Nanobody variants against a bacterial MPN domain-containing protein

Target sequence: MRGRMQEHFFALLLDGRHALRGERLVSVGTLGQSLVHPREVFGPAVRESAAAVIVAHNHPSGDPTPSPQDVEVTRRLLEVSHVVGIPLLDHVVTSDDAWVSMRERVPGLEFGGAT

Starting nanobody, numbered sequentially along the chain: QVQLVESGGGLVQAGGSLRLSCAASGRTDRLLTIGWFRQAPGKEREIVGAINIKIGTTYYADSVRGRVTISRDYAQNTVYLQMNSLKPEDTAVYYCAATARFPFRYENAEGEFDYWGQGTQVTVSS

This is the structural model for those sequences.
Amino acid sequence: MRGRMQEHFFALLLDGRHALRGERLVSVGTLGQSLVHPREVFGPAVRESAAAVIVAHNHPSGDPTPSPQDVEVTRRLLEVSHVVGIPLLDHVVTSDDAWVSMRERVPGLEFGGAT
Amino acid sequence: QVQLVESGGGLVQAGGSLRLSCAASGRTDRLLTIGWFRQAPGKEREIVGAINIKIGTTYYADSVRGRVTISRDYAQNTVYLQMNSLKPEDTAVYYCAATARFPFRYENAEGEFDYWGQGTQVTVSS
């Protein structure tokens, strides 16, 4: 994965025991609000009867610190998760050598599921 | 069904290195987390570290942090535990374990793991 210039955004669809039901590539390219639409995460989650979702994306720069755009995208996903009743459990930002859990590191995001 | 087979254990001198392998077979497409555990004589089984095989994130227990690395070979469906700077205190039976779940807390995560290997002995002599 080293040498990739683009961000890849994934959704992991989980069942009631938080076991993996499926994974979906949601977006490739720079992550703005228009590139990661909640329907691309929660559409499949509803169709697959997922009980919960985790999302993840990489930073090609090597710095997994969440950007302001990452936070805003996550806030939008959390709003939709509450409406559809499918908890978003975490947003994990990765790089080749490191990762950050937004659930753990970004105050003010109200992730669902077990604490 | 998922089957896990550990290999690579043995006798090593203090300060040496070993690489353990965990080969997974069967219905592995839904696995999310593979963990390494160890049990020393007279002690409870404890986590060494874990890898989320879909996202690539890793966890390491404090007792081994900086001395171990977990990695994955996607082509062979195998997870490795590289252990360096081994101490006599690292002597234990090492187990590979797997789950389809996402453990949020690894310190007490043994109950989250549904599939277990039979273990491989690592002995570190002084």

Every structure and binding effect described here is predicted by computation, and none has been measured.

1. Q: How does A100S, in the nanobody's CDR3, compare with the starting design, which is the first baseline? A: The swap is predicted to be tolerated, with no real change. Binder Ala100 rests against target Ala19 and forms a backbone-to-backbone hydrogen bond with Leu20 in the same target loop. Serine gives up the packing but keeps the bond, which needs no particular side chain. The baseline stays.

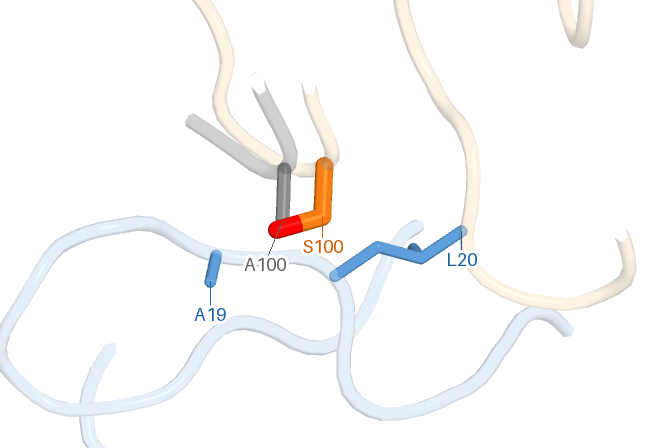
Close-up of A100S with target Ala19 and Leu20; in the close-ups, the old side chain is gray, the new one orange and the target's residues blue. Only one of the repeated predictions is pictured each time, with dashes for its possible hydrogen bonds; the discussion ignores those that don't recur across predictions.

2. Q: What does R30G do in CDR1? A: It underperforms in silico and is dropped. Binder Arg30 lies against Arg21 on a target strand, whereas the glycine variant cannot be placed reliably on the target. Removing the long side chain plausibly takes away a useful contact surface, even though both arginines are positive.

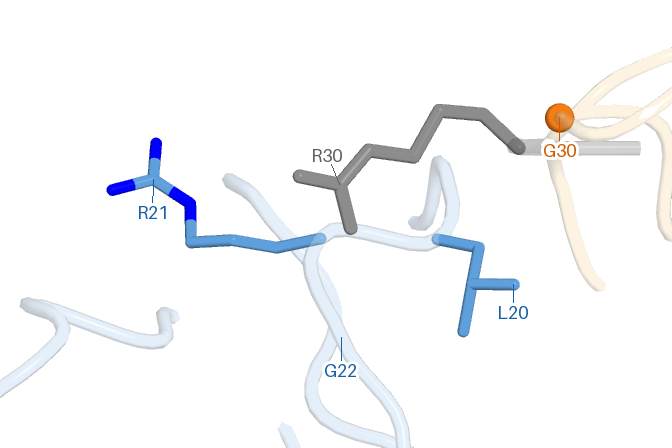
Close-up of R30G with target Leu20, Arg21 and Gly22.

3. Q: How does L32I, also in CDR1, fare? A: This swap is predicted to be damaging and is not kept. Binder Leu32 only grazes target Leu12, yet its isomer leaves the complex without a dependable pose. So light a contact hardly explains the loss; branching next to the backbone may suit the loop less well.

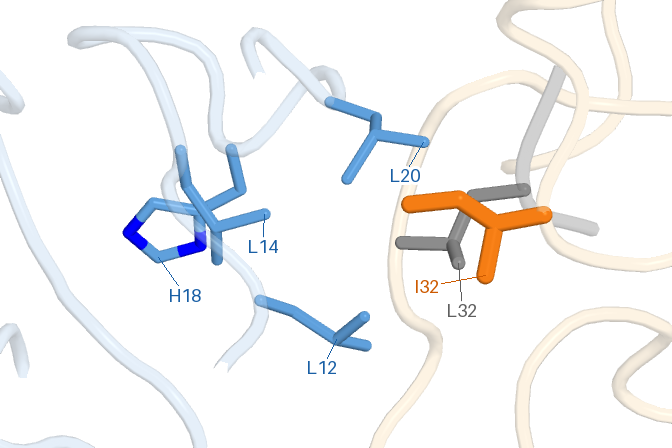
Close-up of L32I with target Leu12, Leu14, His18 and Leu20.

4. Q: What follows from R101Q in CDR3? A: The variant underperforms in silico, so the baseline stands. Binder Arg101 packs against target His18 and Ala19 while sitting near the like-charged Arg17. Glutamine removes that possible repulsion, but no trustworthy pose emerges. Arginine's fit along this target loop seems to outweigh any charge penalty.

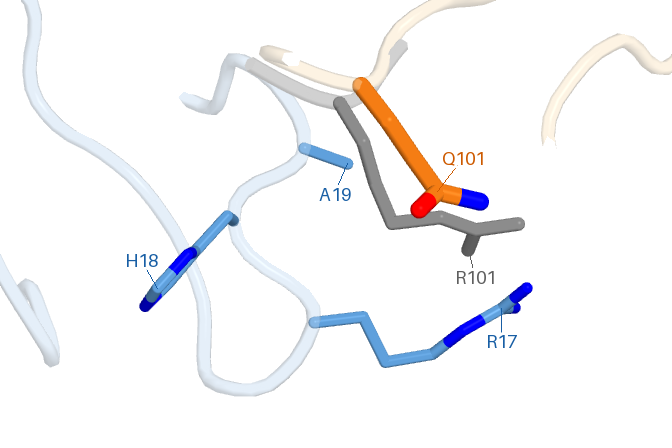
Close-up of R101Q with target Arg17, His18 and Ala19.

5. Q: And R101M at the same position? A: Methionine is predicted to be damaging too, and is set aside. Its flexible, nonpolar chain could in principle mimic arginine's stalk against target His18 and Ala19, but the placement of the complex becomes uncertain. Together with the glutamine result, this suggests that arginine's full reach or its guanidinium group matters.

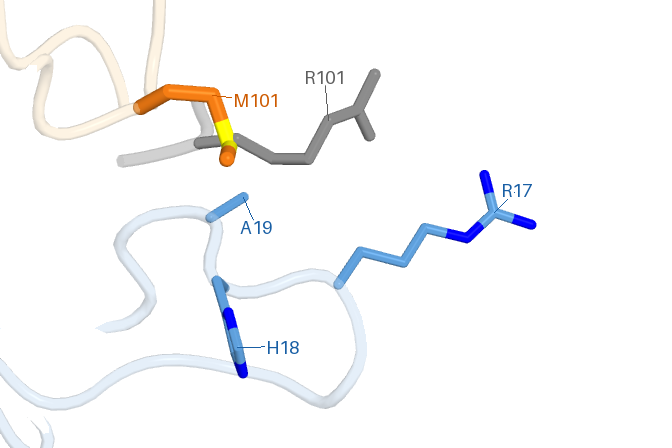
Close-up of R101M with target Arg17, His18 and Ala19.

6. Q: Back in CDR1, what is the effect of R30I? A: It underperforms the baseline in silico and is discarded. Isoleucine offers hydrophobic bulk where binder Arg30 meets target Arg21, but, like glycine, it yields no reliable pose. The position appears to call for a long chain with a polar tip.

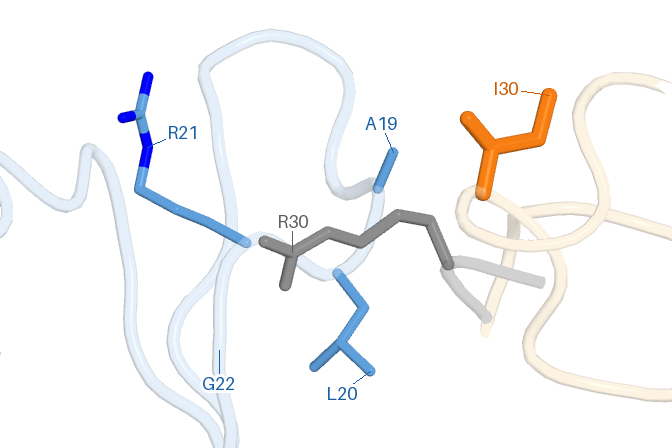
Close-up of R30I with target Ala19, Leu20, Arg21 and Gly22.

7. Q: How does L32Y compare with the baseline? A: The prediction is that it is damaging, and binder Leu32 stays. Leucine's faint contact with target Leu12 gives way to a complex with no settled arrangement. A rigid aromatic ring may fit this spot poorly, though without a dependable structure that remains an inference.

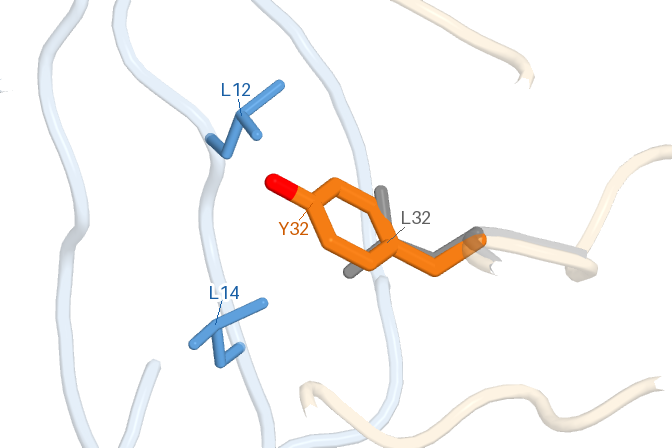
Close-up of L32Y, laid onto the earlier design's pose, with target Leu12 and Leu14.

8. Q: What happens with F102Y in CDR3? A: It outperforms the baseline in silico and is carried forward. Binder Tyr102 packs on Ile54 in a target strand, as phenylalanine does, and adds a backbone-to-backbone hydrogen bond with target His18. Elsewhere, binder Thr58 loses its backbone hydrogen bond to target Trp99. The new bond does not use the hydroxyl, so tyrosine probably helps by seating CDR3 a little differently.

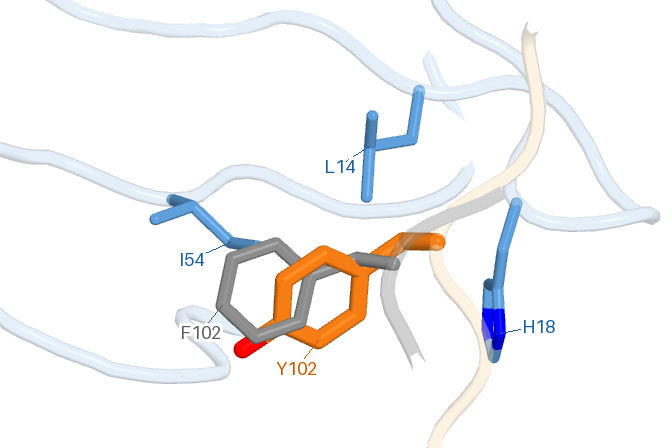
Close-up of F102Y with target Leu14, His18 and Ile54.

9. Q: With F102Y in the baseline, what does T57V do in CDR2? A: The swap is predicted to be severely damaging and is rejected. Binder Thr57 packs against Trp99 on a target strand, while the valine variant has no credible pose. Valine is nearly the same shape but has a methyl in place of the hydroxyl, which points to a role for that polar group.

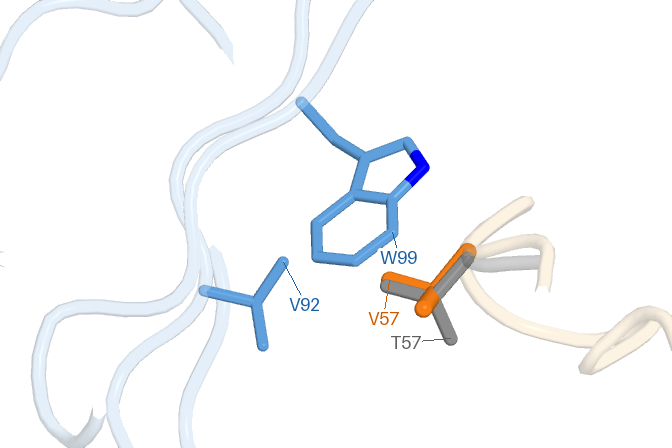
Close-up of T57V with target Val92 and Trp99.

10. Q: How does A100S fare now that Tyr102 is present? A: This time it is predicted to be advantageous, and it joins the baseline. Alanine and serine both make the backbone hydrogen bond with target Leu20, while binder Arg30 loses a hydrogen bond to that residue's backbone. These contacts do not explain the gain. Since the same swap is neutral in the starting design, its value seems to depend on the neighbouring residues.

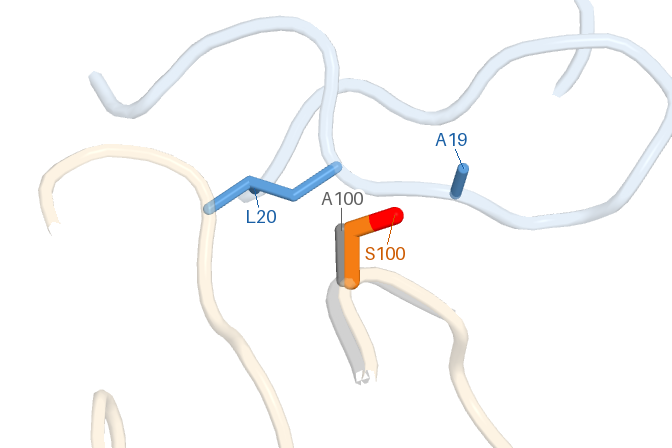
Close-up of A100S with target Ala19 and Leu20.

11. Q: On the F102Y+A100S baseline, what does R105N do in CDR3? A: It is predicted to be tolerated, performing about the same, and is not adopted. Neither arginine nor asparagine at binder position 105 stays in touch with the target, which is consistent with the charge and length here mattering little.

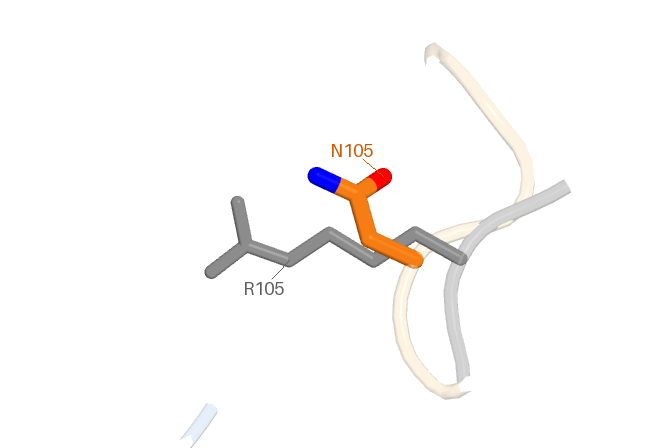
Close-up of R105N, with no target residue near enough to draw.

12. Q: What about T57I in CDR2? A: It underperforms in silico, and threonine is retained. In this baseline, binder Thr57 packs against target Val92 and Trp99. Isoleucine keeps both contacts, but binder Lys54 comes away from target Leu12. Both nonpolar replacements fall short despite the hydrophobic surroundings, so the hydroxyl may help to hold CDR2 in shape.

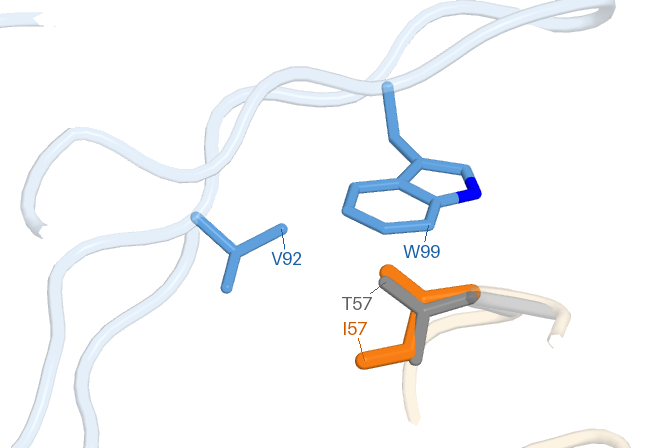
Close-up of T57I with target Val92 and Trp99.

13. Q: What is the result of L31A in CDR1? A: The variant underperforms by a wide margin in silico and is dropped. Binder Leu31 just brushes target Leu20, alanine makes no lasting contact, and binder Lys54 again loses its packing on target Leu12. The cost seems too large for so slight a touch, suggesting that Leu31 supports the nanobody's own binding loops.

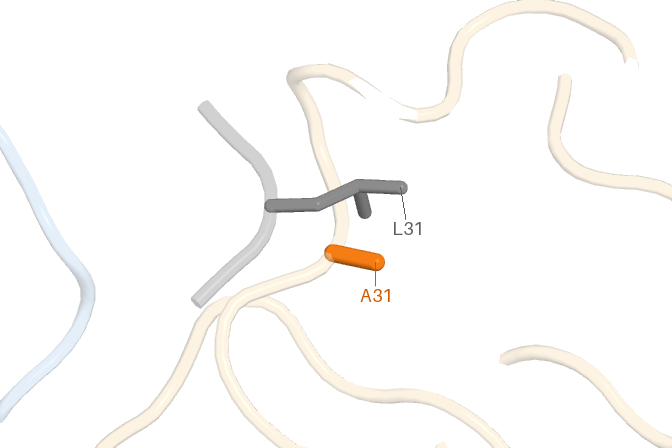
Close-up of L31A, with no target residue near enough to draw.

14. Q: How does L32E fare in the same loop? A: Glutamate is predicted to be highly damaging, so the baseline is unchanged. Binder Leu32 now packs against target Leu20, and with the swap no convincing pose is found. Placing a charge against a nonpolar surface is likely to be costly, because it sheds water without gaining a partner.

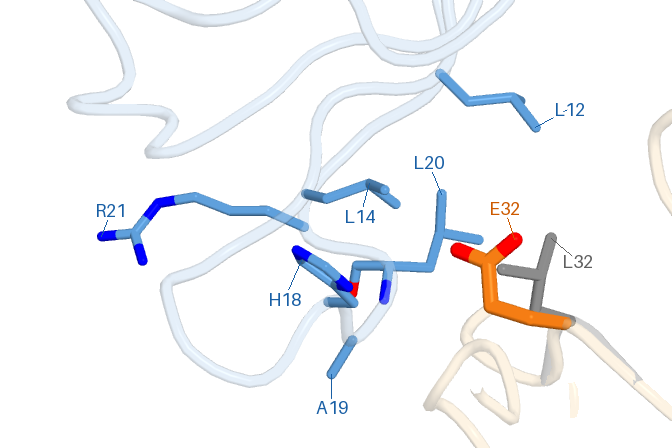
Close-up of L32E, laid onto the earlier design's pose, with target Leu12, Leu14, His18, Ala19, Leu20 and Arg21.

15. Q: What does I55F do in CDR2? A: In silico it underperforms badly, and it is not kept. Binder Ile55 sits against Leu12, Ala56 and Val92 on the target's strands. Phenylalanine keeps these and also reaches target Ile54, but binder Lys54 loses its packing on target Leu12 and Leu20. The larger ring probably wedges the neighbouring part of CDR2 away from the surface.

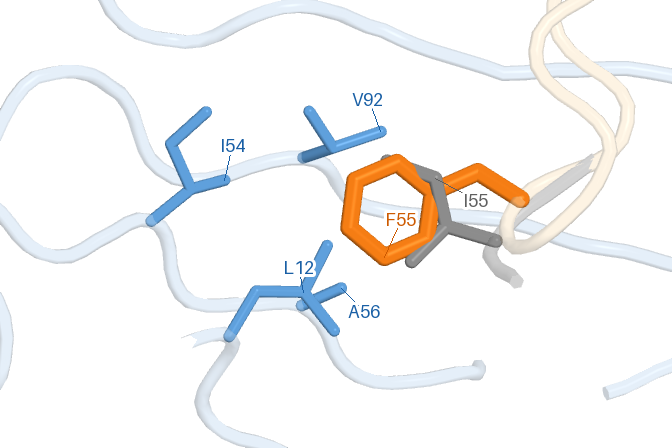
Close-up of I55F with target Leu12, Ile54, Ala56 and Val92.

16. Q: How does P103L, in CDR3, compare? A: It is predicted to be strongly advantageous and enters the baseline. Neither proline nor leucine here has a persistent contact with the target. Elsewhere, binder Thr58 regains its backbone hydrogen bond to target Trp99, and binder Phe104 stops packing on target His18. The benefit is presumably indirect: removing proline's backbone constraint may let CDR3, and with it the nanobody, settle more favorably.

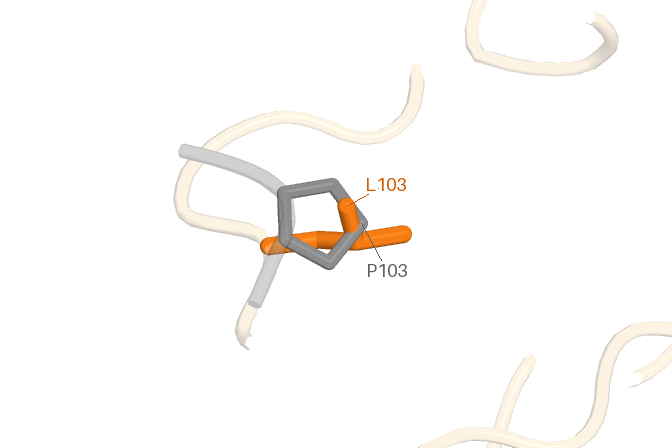
Close-up of P103L, with no target residue near enough to draw.

17. Q: On the F102Y+A100S+P103L baseline, what does L32F do? A: The variant falls far short, underperforming in silico, and is discarded. Binder Leu32 packs on target Leu20, while phenylalanine touches Leu12 and Leu14 as well, and binder Arg101 gains packing on target Arg17. The added contacts do not account for the loss. Since isoleucine, tyrosine and glutamate also fare worse, leucine's particular size and shape seem to matter.

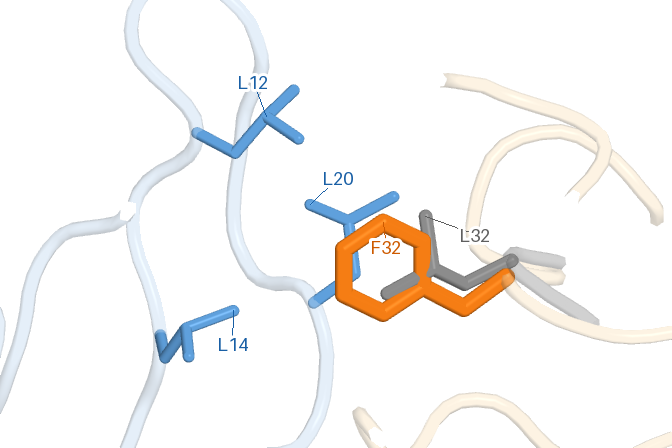
Close-up of L32F with target Leu12, Leu14 and Leu20.

The best design overall is A100S+F102Y+P103L, which far outperforms the starting nanobody in silico and has a confidently modelled interface.

Final sequence: QVQLVESGGGLVQAGGSLRLSCAASGRTDRLLTIGWFRQAPGKEREIVGAINIKIGTTYYADSVRGRVTISRDYAQNTVYLQMNSLKPEDTAVYYCAATSRYLFRYENAEGEFDYWGQGTQVTVSS

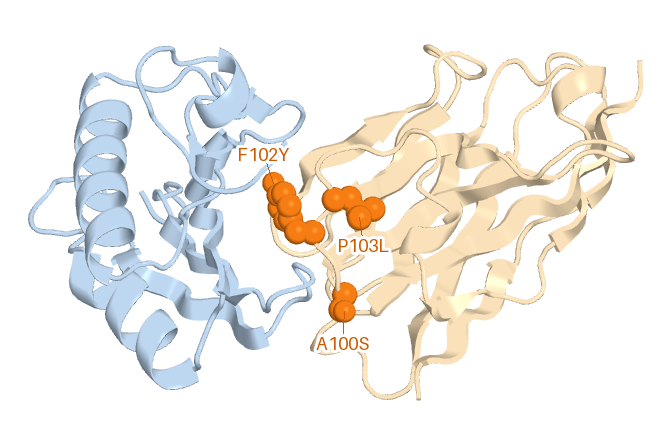
The whole final complex, with the target pale blue, the binder pale orange and the side chains that differ from the start as orange spheres.

For this target, the predictions favor a CDR3 that hydrogen bonds along the backbone of the loop from target Arg17 to Leu20. Binder Ser100 pairs with Leu20 and Tyr102 with His18, while Arg101 bonds to the backbone of Arg17 and packs on His18 and Ala19. Aromatic side chains cover the nearby surface, with binder Tyr102 on target Leu14 and Ile54, and binder Phe104 on target Leu89 and Arg103. Leucine is preferred to proline at binder position 103, and position 105 accepts arginine or asparagine.

In CDR1, the predictions favor the long, polar Arg30, which packs on target Arg21 and bonds to its backbone, followed by Leu31 and then Leu32, which rests on target Leu20. In CDR2, binder Lys54 lies across target Leu12 and Leu20 and forms a salt bridge with Glu23. Binder position 55 suits an aliphatic isoleucine against target Leu12 and Ala56, and position 57 a small, polar threonine against target Trp99, to which binder Thr58 makes a backbone hydrogen bond.

The predictions argue against aromatic rings at binder positions 32 and 55, glutamate or isoleucine at 32, trimming Leu31, nonpolar replacements for Thr57, and giving up Arg30 or Arg101 merely because a target arginine is close. Swaps that loosen binder Lys54 from the target consistently fare worse, even when the new side chain itself touches more of the surface.